The target is the polyhydroxyalkanoic acid system protein from a Halobacteriovoraceae bacterium.

Target sequence: MDKTIQYDKTANKDEAYEAVKKAITPETIAKFKVSADLDYRDGDKKILAKGKGFELKIDFMEDQLGIDLSLSFMLKPFKPKIIEGLEKQLVRIV

Starting binder sequence: SELEEELQEISRKLLELAGDNDELIWFIIIFLLEVLEEPDMNEEAIEEILDTVRELLRESADDDEKYKEIVELFKEFLKIFKKYLNN

Here is the predicted structure of the unmutated complex.
Amino acid sequence: MDKTIQYDKTANKDEAYEAVKKAITPETIAKFKVSADLDYRDGDKKILAKGKGFELKIDFMEDQLGIDLSLSFMLKPFKPKIIEGLEKQLVRIV
Amino acid sequence: SELEEELQEISRKLLELAGDNDELIWFIIIFLLEVLEEPDMNEEAIEEILDTVRELLRESADDDEKYKEIVELFKEFLKIFKKYLNN
Repeated sequence: MDKTIQYDKTANKDEAYEAVKKAITPETIAKFKVSADLDYRDGDKKILAKGKGFELKIDFMEDQLGIDLSLSFMLKPFKPKIIEGLEKQLVRIV
Repeated sequence: SELEEELQEISRKLLELAGDNDELIWFIIIFLLEVLEEPDMNEEAIEEILDTVRELLRESADDDEKYKEIVELFKEFLKIFKKYLNN
């Protein structure tokens, strides 16, 4: 677990999951001129985003979500900055 | 591998040169992602990338030497990455 974020603006994992699912869409990813395969696991309350060189997993738990970010060797030096950016966006939503 | 270590070292140098310029840092991240998608970038795409770097550095009041270093690192990265893909 690279980072965890406590829910603040949402009451539970179902609300948090739906809020983030609306924010992380193929359209928002396309703005960065990159491709990612999105897998919304409604039953498990997980979101997976996989592209060339990265894999992002978001697990929605009872009172917090967890982020796991896997990066290719060339992107690894940027991992703290990418995690910081993700956190800044997610705290505005959950 | 030796090529993977070289590519990662170039990434570290790019991050160091960008410093606390968040816009440049995110541009470099996007550049690396685009290279993974399109390793055979044409000259127009490379020129657009270089123009963007120049604009981001101009706003930060960075000198020409930092711009030249970033351009050389981008070119070196692309050269080594193409070699890596052909192995």

All structures and changes in binding described here are computed predictions, not measurements.

## Mutant 1

The binder variant with leucine in place of Ser11, tryptophan in place of Ile29, valine in place of Ile30 and valine in place of Phe77 is predicted to bind far worse. No reliable complex emerges, so the cause is uncertain. The changes remove Ser11's hydrogen bond to the backbone of target Met74 and put a bulky ring where Ile29 meets target Phe78 and Ile82. The starting design remains the template, meaning the best design so far, on which each mutant is built.

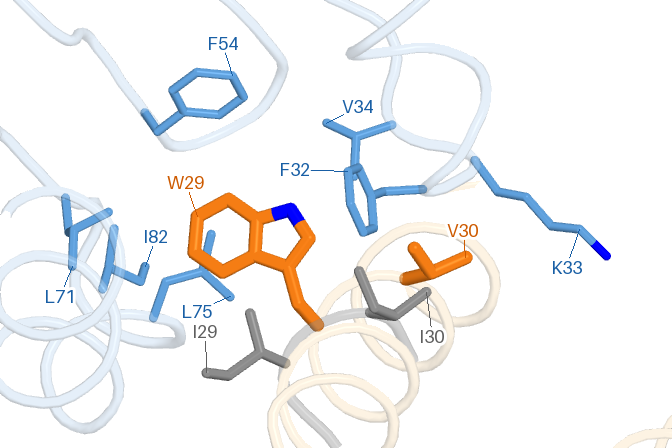
Tryptophan in place of Ile29 and valine in place of Ile30 near target Phe32, Val34 and Ile82, with old side chains gray, new ones orange and target residues blue. The close-ups each come from a single predicted structure, whose polar contacts are dashed; the text follows the consensus of the predictions, so the two can differ.

## Mutant 2

Grafting on phenylalanine in place of Ile30, leucine in place of Phe31 and lysine in place of Glu65 improves the template's predicted grip. In helix 2, Ile30 touches target Phe32, whereas the larger ring also reaches Val34. Binder Leu33 gains contact with target Leu75. Positions 31 and 65 make no lasting target contact, so broader hydrophobic packing at 30 is a plausible, though not isolated, cause. This mutant becomes the template.

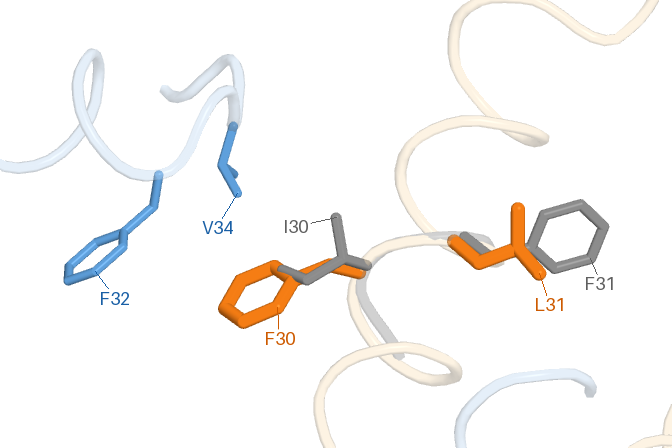
Phenylalanine in place of Ile30 and leucine in place of Phe31, with target Phe32 and Val34.

## Mutant 3

The predicted affinity conferred by leucine in place of Arg12, methionine in place of Leu15 and phenylalanine in place of Leu32 trails the template's. All keep their target partners: Pro77 for position 12, Pro77 and Phe78 for 15, and Leu75 and Phe78 for 32. Binder Gln8, however, loses its hydrogen bond to the backbone of target Phe73, perhaps because the new shapes shift helix 1.

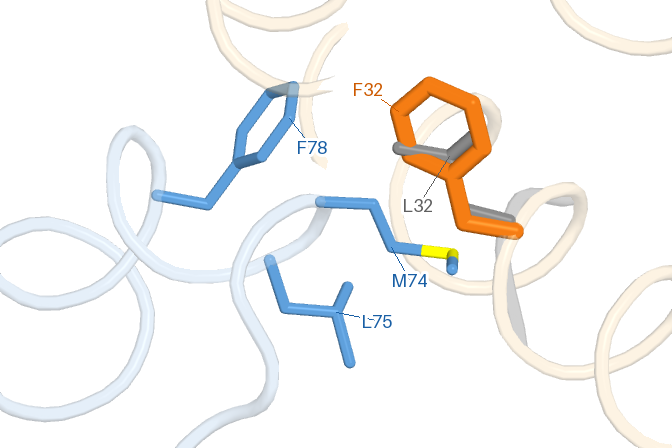
Phenylalanine in place of Leu32, with target Met74, Leu75 and Phe78.

## Mutant 4

When serine in place of Glu4, valine in place of Ile28, isoleucine in place of Leu36 and tryptophan in place of Phe77 are modeled, the complex is greatly destabilized. Each keeps its contacts and Ile36 adds target Leu75, although binder Ile25 loses target Phe78. Tryptophan may be too bulky beside target Met74, but the contacts do not explain so large a decline.

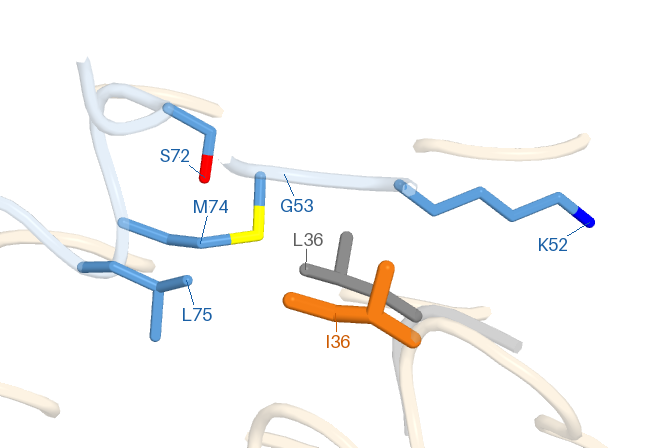
Isoleucine in place of Leu36, with target Lys52, Met74 and Leu75.

## Mutant 5

With alanine in place of Leu15, alanine in place of Leu33 and aspartate in place of Glu37, the complex is expected to form much less readily. Ala15 keeps target Phe78 and reaches Lys81 but loses Pro77. Ala33 exchanges target Phe54 and Leu75 for Lys52. A new salt bridge from Asp37 to that lysine apparently cannot offset the lost hydrophobic packing.

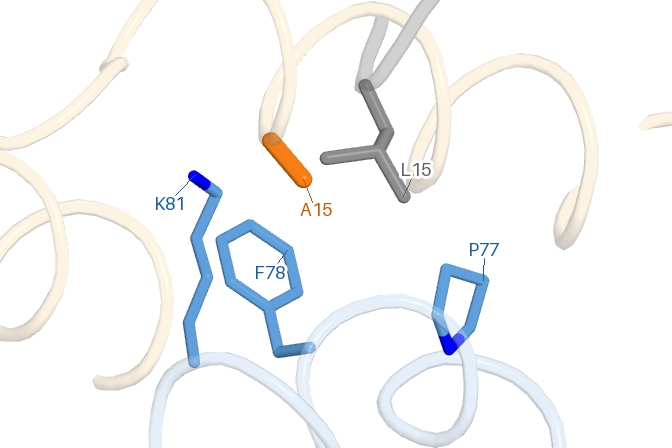
Alanine in place of Leu15, with target Pro77, Phe78 and Lys81.

## Mutant 6

The variant with lysine in place of Arg12, glutamate in place of Asp22 and threonine in place of Ile29 binds far worse, according to the prediction. Lys12 only grazes target Pro77, and the salt bridge from position 22 moves from target Lys81 to Lys88. Thr29 retains target Ile82 but loses Phe78, suggesting that a small, polar side chain covers this nonpolar surface poorly.

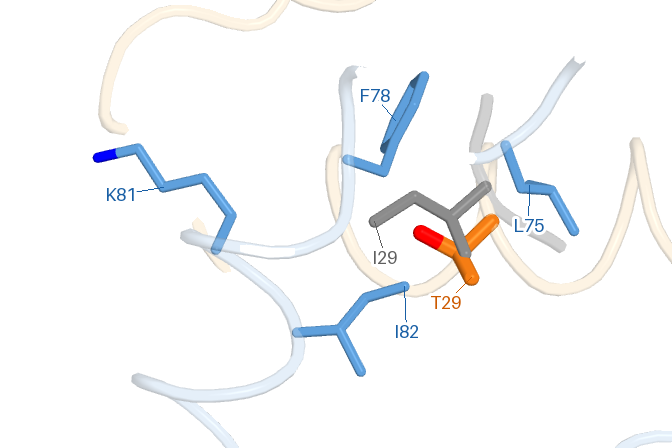
Threonine in place of Ile29, with target Phe78, Lys81 and Ile82.

## Mutant 7

Introducing tyrosine in place of Gln8, glutamate in place of Leu33, methionine in place of Leu36 and alanine in place of Glu37 greatly loosens the template's modeled grip. Tyr8 gives up target Phe73, including the backbone hydrogen bond. Glu33 hardly reaches target Phe54 and Leu75, a hydrophobic patch where a charge is probably costly. Met36 trades target Lys52 for Leu75, and Ala37 only brushes that lysine.

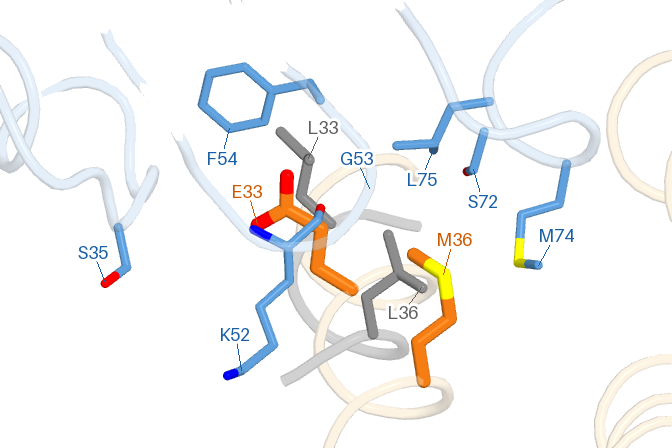
Methionine in place of Leu36 and glutamate in place of Leu33, with target Lys52, Phe54, Met74 and Leu75.

## Mutant 8

The computed affinity with glutamate in place of Gln8, alanine in place of Arg12, glutamine in place of Leu32 and tyrosine in place of Phe81 falls far below the template's. Glu8 loses the backbone hydrogen bond to target Phe73 but adds contact with Lys76. Ala12 and Tyr81 keep their partners. Gln32 makes only marginal contact with target Leu75 and Phe78, which leucine covers well, so its polar amide is a likely liability.

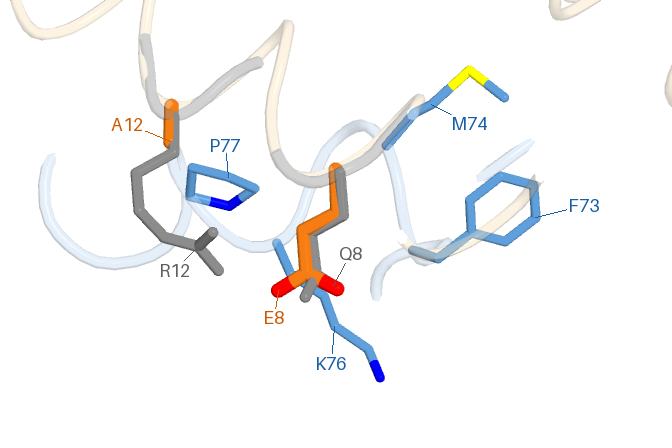
Glutamate in place of Gln8 and alanine in place of Arg12, with target Phe73, Lys76 and Pro77.

## Mutant 9

Modeling aspartate in place of Glu4, methionine in place of Phe30, tyrosine in place of Glu37 and leucine in place of Phe81 strongly destabilizes the complex. Asp4 stays on target Phe73, and Tyr37 adds a hydrogen bond to the backbone of target Ser35. However, Met30 releases target Phe32 and Val34, Leu81 releases Met74, and binder Leu33 loses Phe54 and Leu75. The aromatic rings seem to supply reach that their replacements lack.

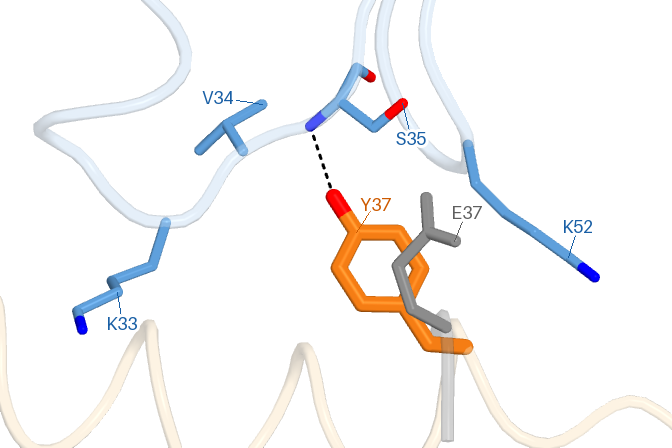
Tyrosine in place of Glu37, with target Lys33, Ser35 and Lys52.

## Mutant 10

With tyrosine in place of Glu4, phenylalanine in place of Leu7 and alanine in place of Arg12, the complex is predicted to form far less readily. Its arrangement cannot be modeled with confidence. In the template, Glu4 and Leu7 sit one helical turn apart against target Phe73, where the added rings might crowd each other.

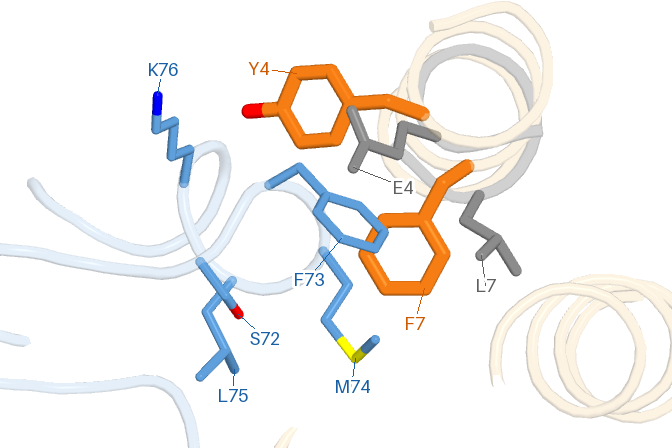
Phenylalanine in place of Leu7 and tyrosine in place of Glu4 near target Phe73 and Met74, with the mutant overlaid on the template's pose.

## Mutant 11

The variant with phenylalanine in place of Arg12, leucine in place of Ile25 and glutamine in place of Phe30 is expected to bind worse. Phe12 keeps target Pro77, and Leu25 keeps Phe78 and Lys81. Gln30 leaves target Phe32 and Val34 and merely skims Lys33, while binder Leu33 loses target Leu75. This again suggests that a ring suits position 30.

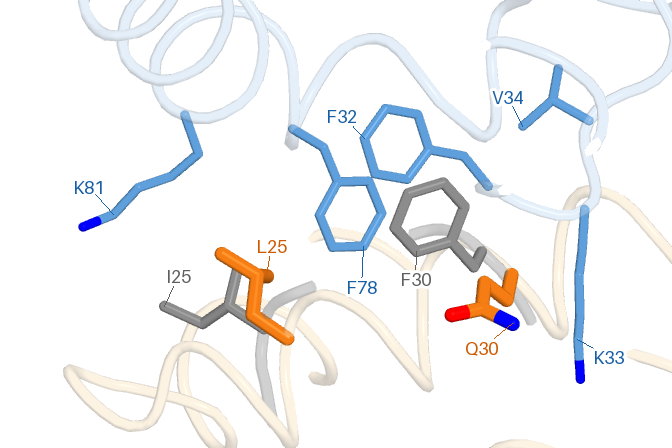
Leucine in place of Ile25 and glutamine in place of Phe30, with target Phe32, Val34, Phe78 and Lys81.

## Mutant 12

Grafting on arginine in place of Glu4, methionine in place of Gln8, alanine in place of Leu15 and threonine in place of Ile29 sharply weakens the predicted grip. Arg4 and Met8 still touch target Phe73, without the hydrogen bond. As before, Ala15 loses target Pro77 and Thr29 loses Phe78. Binder Asp22 also loses its salt bridge, and binder Asp20 approaches the like-charged target Glu84. Thinner packing and repulsion may both contribute.

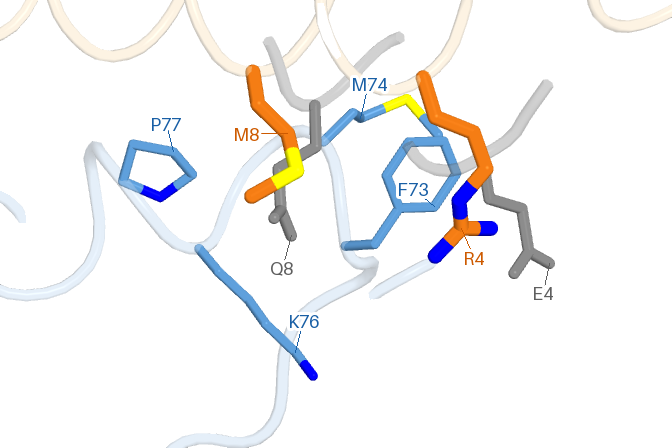
Methionine in place of Gln8 and arginine in place of Glu4, with target Phe73, Lys76 and Pro77.

## Mutant 13

The predicted affinity conferred by glutamate in place of Gln8, lysine in place of Leu56, leucine in place of Ser60 and leucine in place of Phe77 exceeds the template's. Glu8 gives up the hydrogen bond to target Phe73 but reaches Lys76, whose charge complements its own. Leu77 keeps target Met74, and positions 56 and 60 in helix 3 make no persistent target contact. Binder Ser11 and Leu32 gain packing against target Met74, and Leu36 against Phe73, suggesting a closer fit. No single substitution can be credited, and Glu8 also occurs in the much weaker prediction for mutant 8. This mutant becomes the template.

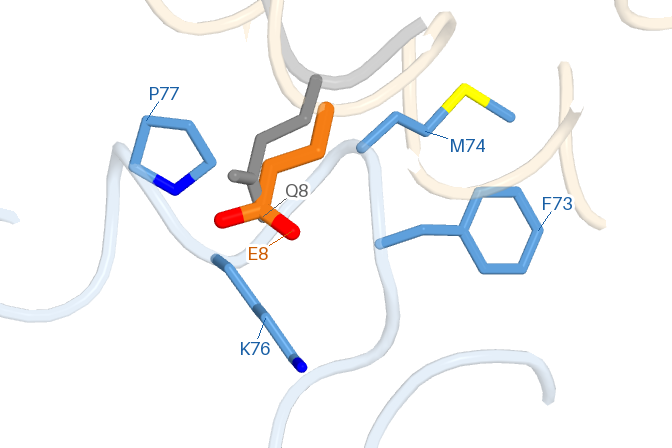
Glutamate in place of Gln8, with target Phe73, Met74, Lys76 and Pro77.

## Mutant 14

When alanine in place of Leu15, isoleucine in place of Leu32, methionine in place of Phe81 and leucine in place of Tyr84 are modeled, the complex becomes much less stable. Ile32 and Leu84 keep their partners. Ala15 again loses target Pro77, while Met81 and binder Leu36 both lose target Phe73. The smaller side chains probably enclose this stretch of the target less completely.

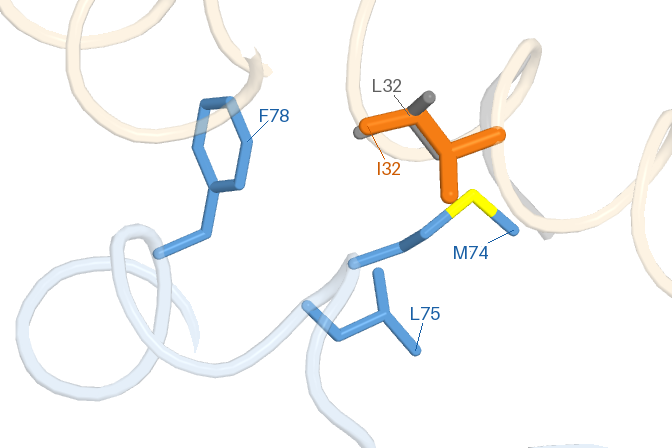
Isoleucine in place of Leu32, with target Met74, Leu75 and Phe78.

## Mutant 15

With glutamine in place of Leu7, isoleucine in place of Val35 and lysine in place of Glu37, predicted complex formation is far less favorable. Gln7 hydrogen-bonds to the backbone of target Phe73 and Met74, but binder Glu8 loses its packing, suggesting that helix 1 moves. Ile35 no longer holds target Met74. Lys37 lacks glutamate's hydrogen bond to the backbone of target Ser35 and may be repelled by target Lys33 and Lys52.

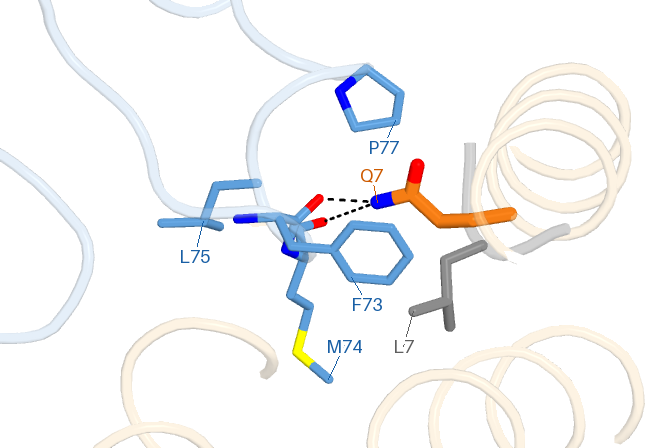
Glutamine in place of Leu7 near target Phe73, Met74 and Pro77, with the template overlaid on the new pose.

## Mutant 16

The variant with glutamine in place of Leu7, alanine in place of Arg12, lysine in place of Glu37 and aspartate in place of Lys68 is predicted to bind much worse. Gln7 again bonds to the backbone of target Phe73, but binder Ser11 loses its bond to target Met74. Ala12 leaves target Pro77, Lys37 leaves Ser35 and Lys52, and position 68 stays out of contact. The substitutions shared with mutant 15 are the likeliest causes.

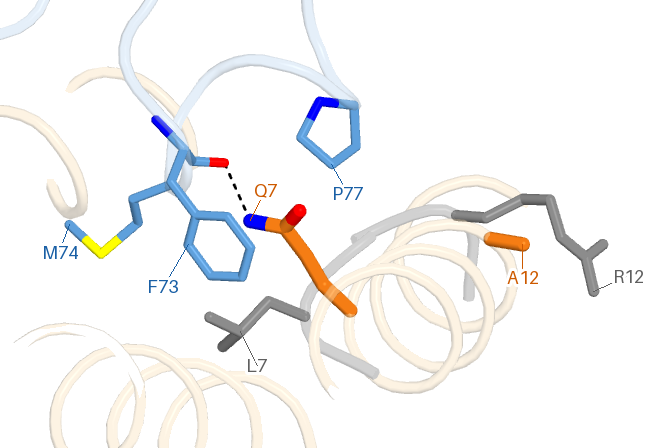
Glutamine in place of Leu7 and alanine in place of Arg12 near target Phe73 and Pro77, with the template overlaid on the new pose.

## Mutant 17

Introducing isoleucine in place of Leu7, aspartate in place of Ser11 and aspartate in place of Leu15 greatly loosens the computed grip. No dependable binding arrangement is found. In the template, these residues face target Phe73, Met74, Pro77 and Phe78, and burying carboxylates against such nonpolar side chains is probably costly.

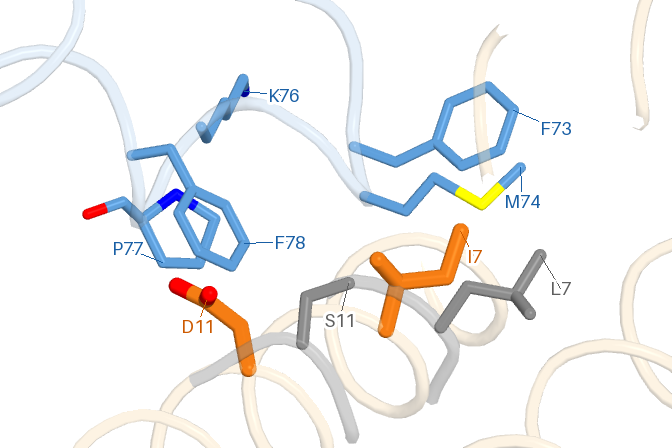
Aspartate in place of Ser11 and isoleucine in place of Leu7 near target Phe73, Met74 and Pro77, with the mutant overlaid on the template's pose.

## Mutant 18

The expected affinity with tryptophan in place of Glu8, phenylalanine in place of Ser11, serine in place of Trp26 and lysine in place of Leu36 trails the template's by a wide margin. The binder's placement is too uncertain to assign contacts. Plausible causes include crowding at position 11, loss of Trp26's cover over target Lys81, Ile82 and Gly85, and a charge where Leu36 meets target Phe73, Met74 and Leu75.

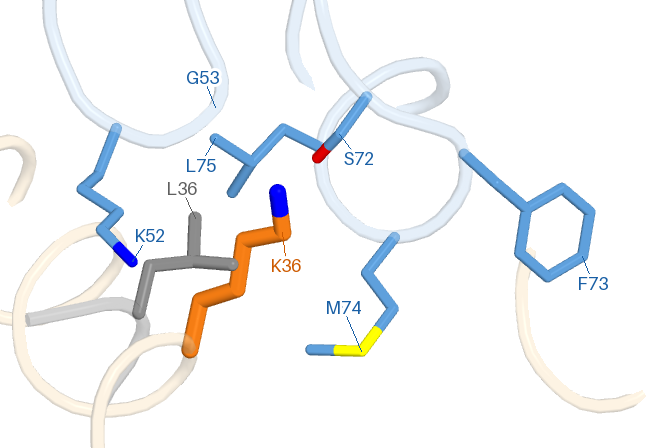
Lysine in place of Leu36, with target Lys52, Phe73, Met74 and Leu75.

## Mutant 19

When phenylalanine in place of Glu8, threonine in place of Ile28 and phenylalanine in place of Tyr84 are modeled, the stability of the complex is about unchanged. Phe8 keeps target Phe73, Lys76 and Pro77, Thr28 keeps Phe78, and Phe84 keeps Phe73, although binder Leu36 loses Phe73. Neither the charge at 8 nor the hydroxyl at 84 appears essential. The template is retained.

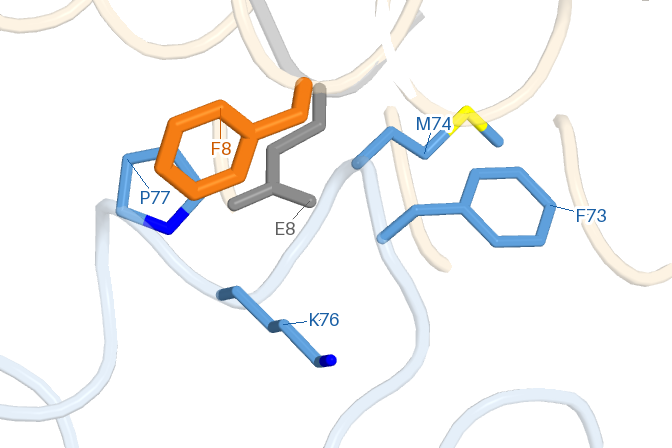
Phenylalanine in place of Glu8, with target Phe73, Lys76 and Pro77.

## The best design and what the predictions favor

Mutant 13 is the best design, with a confidently modeled interface and better predicted binding than the start. It carries Phe30, Leu31 and Lys65 from mutant 2, together with Glu8, Lys56, Leu60 and Leu77.

Final binder sequence: SELEEELEEISRKLLELAGDNDELIWFIIFLLLEVLEEPDMNEEAIEEILDTVREKLRELADDDKKYKEIVELFKELLKIFKKYLNN

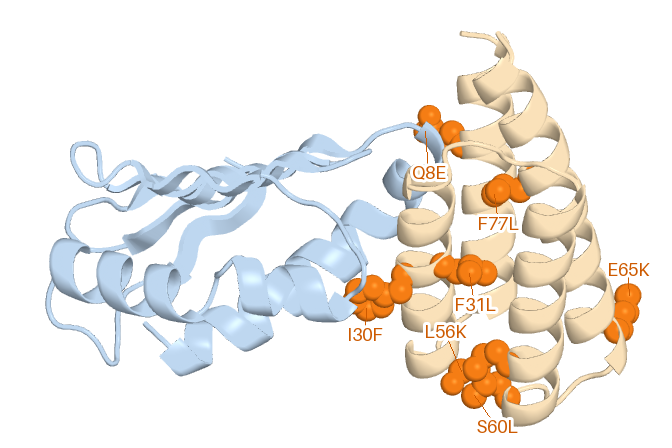
The final complex, with the target pale blue, the binder pale orange and side chains that differ from the start as orange spheres.

The predictions favor hydrophobic cover around target Phe73, Met74, Leu75, Pro77 and Phe78, although grouped substitutions leave each position's role an inference. Binder helix 1 supplies Leu7, Leu15 and the small, hydrogen-bonding Ser11. Helix 2 supplies Ile29, Leu32, Leu33 and Leu36, extended by aromatic rings at 26, over target Ile82, and 30, against target Phe32. Helix 4 adds Leu77 and Phe81 against target Met74. At the edges, the favored design has acidic residues at 22 and 37, facing target Lys81 and Lys52. Positions 8, 28 and 84 appear more tolerant.

The predictions argue against shrinking binder Leu15, Ile29, Leu33 or Phe81, placing polar or charged groups at 7, 15, 29, 30, 32, 33 or 36, replacing Ser11 with a bulky or acidic residue, and putting lysine at 37. New hydrogen bonds or salt bridges are not expected to make up for lost hydrophobic packing.